# Nanobody mutations against abortive infection protein AbiGI

The target was the bacterial abortive infection protein AbiGI.

Target sequence: MDYKKQIEQHLENSGGIITASYCRSKKIPTVYLSRLVREGDLQRVAEGLYISEEGMYDDYYYFQYRFKKAVFSYETALHLLGATDKIPQDMDVTVYYSYKFNKAPFGVNIHYVNKEIHGLGVVEARTMFNNPVRVYSYERTLCDFIAHEDKMDREVYVKLIRSYSKYAKRDIQALYEIATRMGIDKEVKALMEVVYE

Starting nanobody, numbered sequentially along the chain: QVQLVESGGGLVQAGGSLRLSCAASGFTHRPSILYWYRQAPGKEREWVAAIILVTGISEYADSVKGRFTISRDNAKNTVYLQMNSLKPEDTAVYYCYVPALESYWGQGTQVTVSA

Backbone model:
Amino acid sequence: MDYKKQIEQHLENSGGIITASYCRSKKIPTVYLSRLVREGDLQRVAEGLYISEEGMYDDYYYFQYRFKKAVFSYETALHLLGATDKIPQDMDVTVYYSYKFNKAPFGVNIHYVNKEIHGLGVVEARTMFNNPVRVYSYERTLCDFIAHEDKMDREVYVKLIRSYSKYAKRDIQALYEIATRMGIDKEVKALMEVVYE
Amino acid sequence: QVQLVESGGGLVQAGGSLRLSCAASGFTHRPSILYWYRQAPGKEREWVAAIILVTGISEYADSVKGRFTISRDNAKNTVYLQMNSLKPEDTAVYYCYVPALESYWGQGTQVTVSA
Repeated sequence: MDYKKQIEQHLENSGGIITASYCRSKKIPTVYLSRLVREGDLQRVAEGLYISEEGMYDDYYYFQYRFKKAVFSYETALHLLGATDKIPQDMDVTVYYSYKFNKAPFGVNIHYVNKEIHGLGVVEARTMFNNPVRVYSYERTLCDFIAHEDKMDREVYVKLIRSYSKYAKRDIQALYEIATRMGIDKEVKALMEVVYE
Repeated sequence: QVQLVESGGGLVQAGGSLRLSCAASGFTHRPSILYWYRQAPGKEREWVAAIILVTGISEYADSVKGRFTISRDNAKNTVYLQMNSLKPEDTAVYYCYVPALESYWGQGTQVTVSA
């Protein structure tokens, strides 16, 4: 398959988005991207990021492309994992304390954690346009909810664990490992015992 | 240039209905999602509803669930908010919002619900 056809095939499977990094990983000369821009078939919308004439803005992918250290968390993680049918009101992301946002973007809830736990429980998910993003696993997301300083009613936590019990890809050992690393293993165990007894 | 234009607001008695429209123009590439927000006097903007434009999948704030319906007509680049069983608490300026490369807001349309 020639390089132009490889690019076109990728655009069909991504909602019209392609990156210079993708081309390099597939050994596709990036001059083809420049040629397609010159021909009007692509528009360069950020450094190394291109969208086709009929492409769609993939909000989650574009946000994380701009803010590479932001990991999708909380309700946004559950949405991207396919663990809920709800459309989140806001975009929840987690960064480490020294990460700089010049101003808070509208509709984005920014959560801060110590750098040592920022990478804990990160997995790949696919947006609705099949583009890869980094999110926290369901297990890490439960731990984030439970560890959050603004405590909710116990009934809310029990409902979270019940939803997790129905999640086909659940990994209970990973849940306790993450909880231990975050210092909340006793809290998580107590909630799990209520639901799993 | 990108424009979002809301229309259909007005004065209505409690229990009545209104249909808001958000007409989108000037987008080089199609937005993936459109939101309705509202802002009552002296309050912050609050989310009302959202629709994924490709699929039509929609979601609602609890305060409007069962009373409001969001829909779209992609051929007209227009999103609608059908508001039924209106309450005085629904009085607000209603805005449509698109999170694309930049955040795009409409000018707003006033909805006033009298007792």

All structures and mutation effects were inferred by computation, and none was measured.

## Y97→W

With Y97→W in the binder's CDR3, predicted affinity fell. Y97 had rested against target F106, but the mutant could not be placed reliably, so its contacts offered no explanation. The starting design remained the current lead.

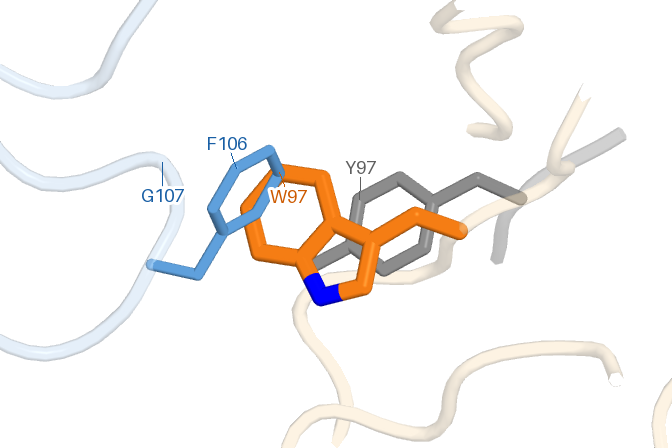
Y97→W beside target F106 and G107, with the old side chain gray, the new one orange and target residues blue. The close-ups each come from a single predicted structure, whose polar contacts are dashed; the description keeps to bonds found in a majority of the models.

## I33→R

The predicted direction of binding for I33→R in CDR1 was sharply upward. Isoleucine had only grazed target D59 and I87. Arginine formed a salt bridge with D59 and lay against target Y60, while binder A100 gained a backbone hydrogen bond to target Y57. Giving the acidic D59 a positive partner probably drove the gain. This mutant became the current lead.

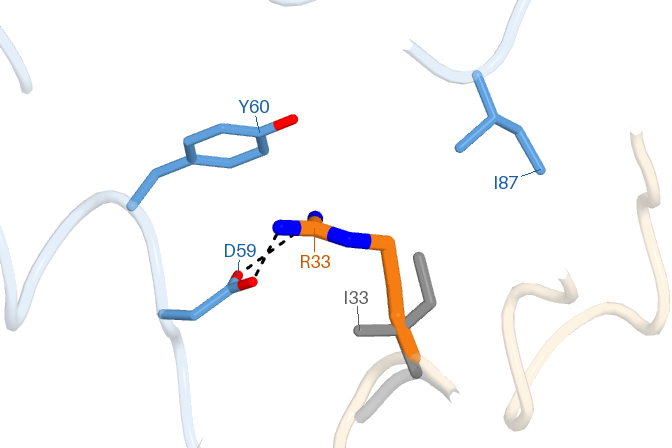
I33→R with target D59, Y60 and I87.

## I52→Y and L101→W

On this prediction, I52→Y in CDR2 with L101→W in CDR3 made binding weaker. Y52 kept isoleucine's contacts with target I87 and M128 and added a hydrogen bond to target H79. W101 kept target Y62 but traded V45 and Y57 for A46, L49 and R66. The large indole may have fitted leucine's site poorly, though neither mutation was tested alone. Both were dropped.

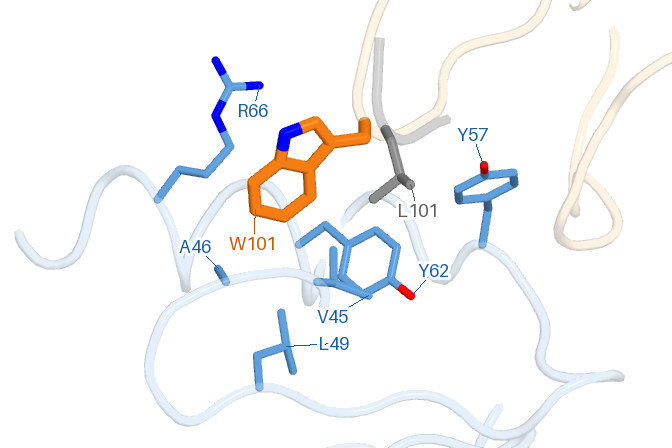
L101→W with target V45, A46, L49, Y57, Y62 and R66.

## A50→V

A50→V in CDR2 made for a better predicted binder. Alanine had hardly reached target I87, whereas valine packed against it, and binder R33 gained a hydrogen bond to target Y60. The two extra methyl groups plausibly filled a hydrophobic gap. V50 joined R33 in the current lead.

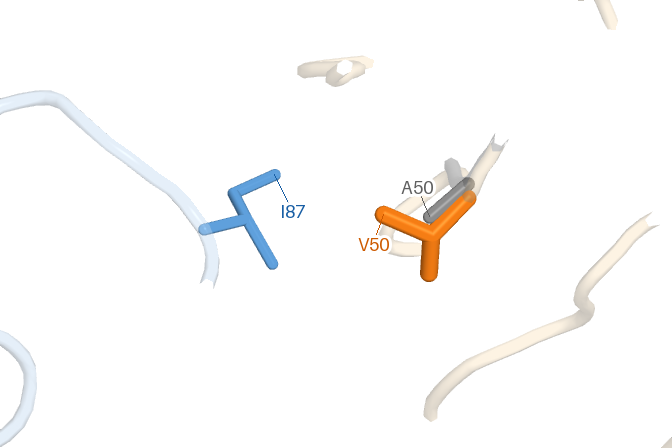
A50→V beside target I87.

## L101→Y

With L101→Y alone, affinity was expected to decrease. Leucine had sat among target V45, Y57 and Y62. Tyrosine kept only Y62 and, like tryptophan, shifted toward A46 and R66. Leaving that largely nonpolar patch was the likely cost, and L101 stayed.

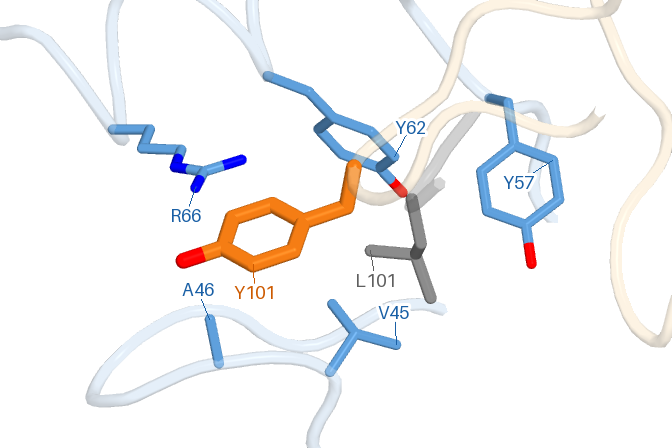
L101→Y with target V45, A46, Y57, Y62 and R66.

## Y97→V

For Y97→V, modelled binding went down. In the current lead, Y97 both packed on target F106 and hydrogen-bonded to its backbone. Valine, probably too short, made no lasting contact. Binder L101 also moved from its usual patch toward target F63 and R66. The mutation was not kept.

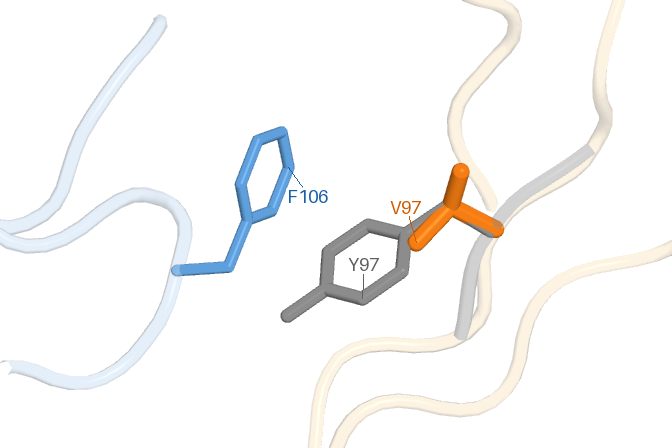
Y97→V beside target F106.

## R33→F and E59→Q

Together, R33→F and the CDR2 mutation E59→Q weakened predicted binding. F33 touched target D59, I87 and M128 but gave up the salt bridge and the hydrogen bond to target Y60. Binder Q59 met target I87 as glutamate had. The lost charge pair was the likelier cause, although this mutant could not separate the two changes. Neither was kept.

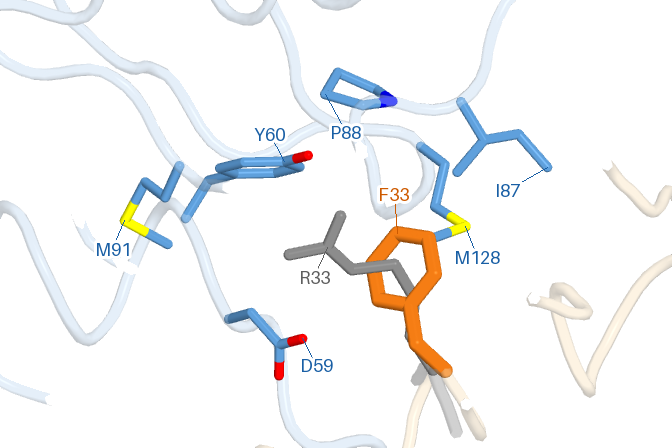
R33→F with target D59, Y60, I87, P88, M91 and M128.

## H29→I and Y97→V

H29→I in CDR1 with Y97→V made for a much worse predicted binder. H29 had touched target Q43, I51 and G55 and hydrogen-bonded to the S52 backbone, while I29 reached only target Y57. V97 scarcely met target F106. Since Y97→V alone had cost less on the same lead, H29→I apparently added to the damage. Both were dropped.

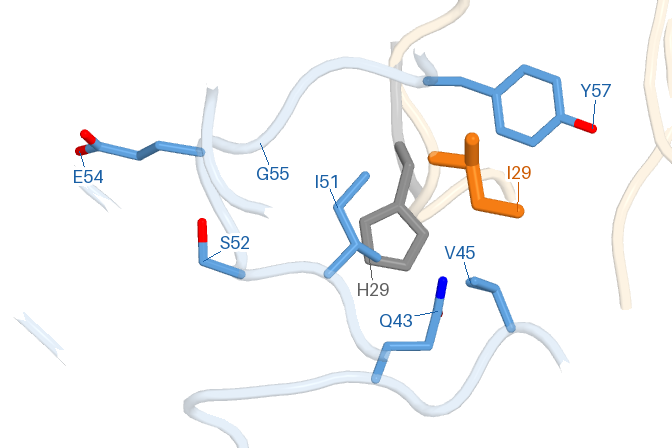
H29→I with target Q43, V45, I51, S52, E54, G55 and Y57.

## S32→N

With S32→N in CDR1, predicted affinity stayed about level. Asparagine kept serine's contact with target F129 but lost its hydrogen bonds to target D59 and the Y57 backbone. Those bonds evidently counted for little here, and the current lead kept S32.

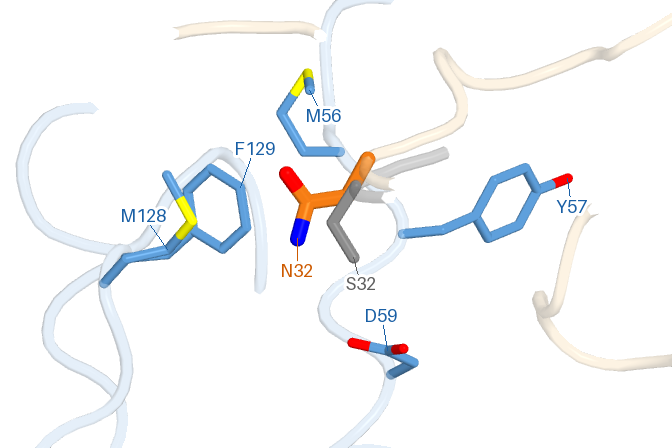
S32→N with target M56, Y57, D59, M128 and F129.

## I57→S and Y97→W

For I57→S in CDR2 with Y97→W, the predicted direction was upward. Serine largely gave up isoleucine's contact with target I87, while nearby binder E59 gained a hydrogen bond to the I87 backbone. W97 packed on target F106 without tyrosine's hydrogen bond.

Y97→W alone had hurt the starting design, so either its effect depended on the other mutations or I57→S supplied the gain. Both entered the current lead.

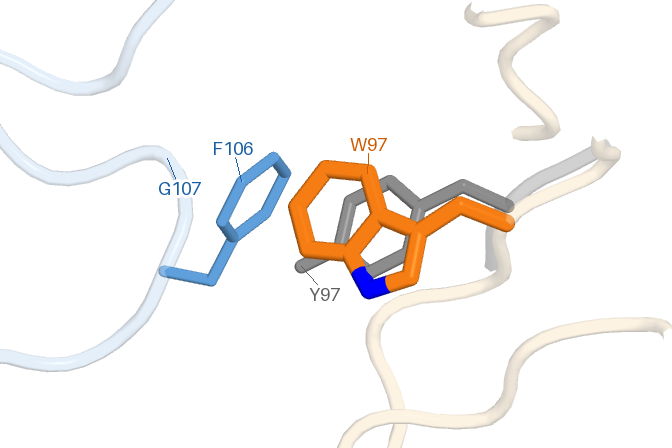
Y97→W beside target F106 and G107.

## L101→F

On this prediction, L101→F left binding essentially no different. Phenylalanine held the same target residues as leucine: V45, Y57 and Y62. A ring could therefore fit, suggesting that tyrosine's hydroxyl or extra length had been its problem on the earlier lead. L101 was retained.

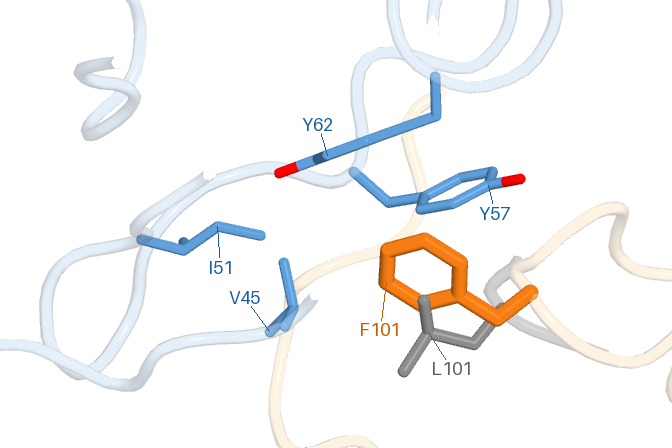
L101→F with target V45, I51, Y57 and Y62.

## S57→T

S57→T made for a practically unchanged binder in the model. Threonine's extra methyl group restored packing on target I87, which serine only brushed. That contact seemed to add little from this position, and S57 stayed.

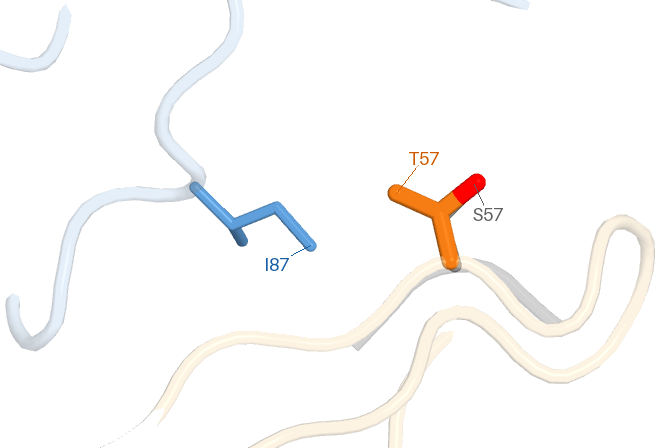
S57→T beside target I87.

## S103→F

With S103→F in CDR3, expected affinity decreased. Serine had made no consistent contact, and phenylalanine reached target P105. However, binder S32 lost its hydrogen bond to target D59, and binder A100 came off target Y57. The bulky ring may have disturbed the loops' seating, and it was not kept.

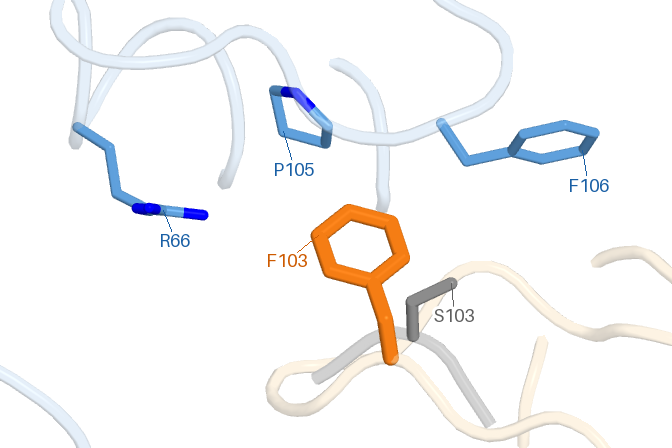
S103→F with target R66, P105 and F106.

## H29→L and R33→K

Predicted binding showed no clear movement with H29→L and R33→K. K33 preserved the salt bridge to target D59 and the hydrogen bond to Y60, suggesting that positive charge mattered more than arginine itself. L29 lost target Q43 and the S52 hydrogen bond but, unlike isoleucine, kept I51 and G55, along with Y57, and added M56. The current lead stood.

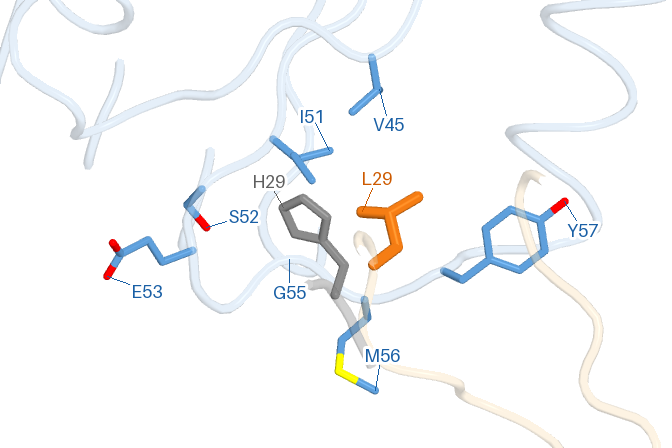
H29→L with target V45, I51, S52, E53, G55, M56 and Y57.

## S32→N and W97→I

S32→N with W97→I made predicted binding far weaker. N32 again lost serine's two hydrogen bonds. I97 still touched target F106, but binder H29 lost its hold on target Q43, S52 and G55. Because S32→N had been neutral on an earlier lead, suspicion fell on the loss of the aromatic ring at 97, though W97→I was not tested alone. Both were dropped.

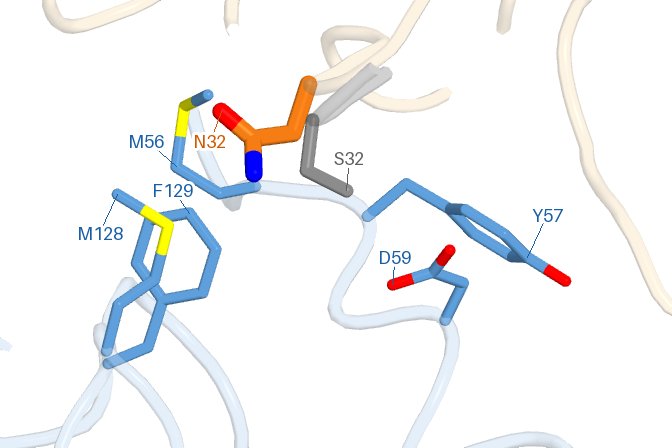
S32→N with target M56, Y57, D59, M128 and F129.

## R30→Y and V54→G

R30→Y in CDR1 with V54→G in CDR2 made for a worse predicted binder. Y30 kept arginine's packing on target M56 and its backbone bond to Y57, adding another to G55. G54 lost valine's faint touch on target M56. Elsewhere, binder E59 lost its hydrogen bond to target I87, and binder L101 left target V45. The contacts did not show which mutation was responsible, and neither was kept.

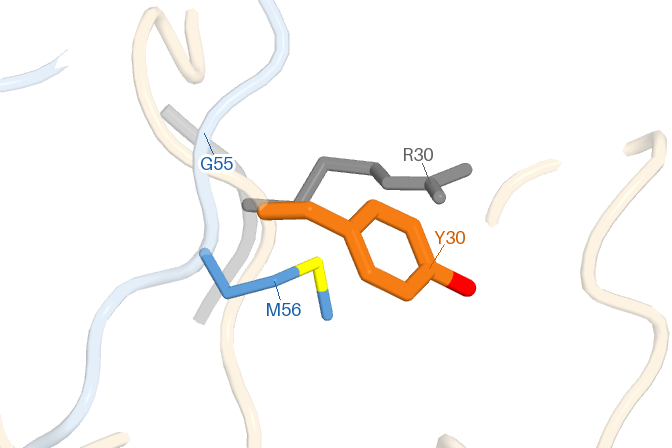
R30→Y with target G55 and M56.

## The final design

The best design carried I33→R, A50→V, I57→S and Y97→W. It had a confidently modelled interface and was predicted to bind far better than the start.

Final sequence: QVQLVESGGGLVQAGGSLRLSCAASGFTHRPSRLYWYRQAPGKEREWVAVIILVTGSSEYADSVKGRFTISRDNAKNTVYLQMNSLKPEDTAVYYCWVPALESYWGQGTQVTVSA

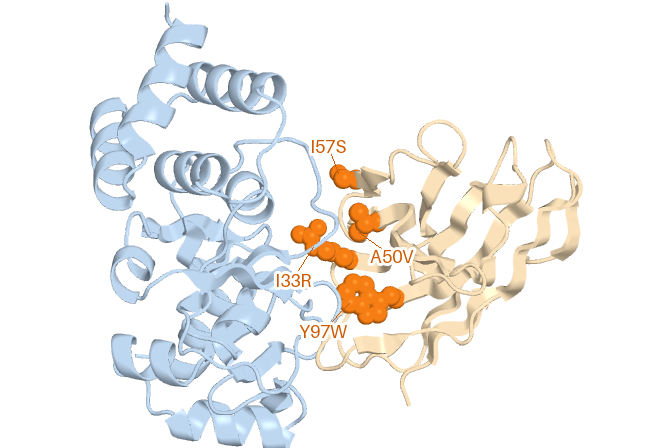
The final complex, with the target pale blue, the binder pale orange and side chains that differ from the start as orange spheres.

## What the predictions favor

Above all, the predictions favored a positive charge at binder position 33, facing target D59 and Y60. Arginine gave the largest gain, and lysine appeared to serve in a double mutant. They also favored valine over alanine at 50, against target I87, and leucine or phenylalanine at 101, against target V45, Y57 and Y62.

Target F106, flanked by binder framework residues Y37 and W105, was best met by an aromatic at 97, with tryptophan succeeding only alongside other mutations. At binder 29, histidine or possibly leucine covered target I51 and G55. Binder 32 tolerated asparagine as a single change, and binder 57 accepted serine or threonine.

The predictions argued against valine at 97, tyrosine at 101 and phenylalanine at 103. Isoleucine at 29 or 97, phenylalanine at 33 and tryptophan at 101 also looked unfavorable, though only in double mutants. New contacts tended not to help when established ones were lost in exchange.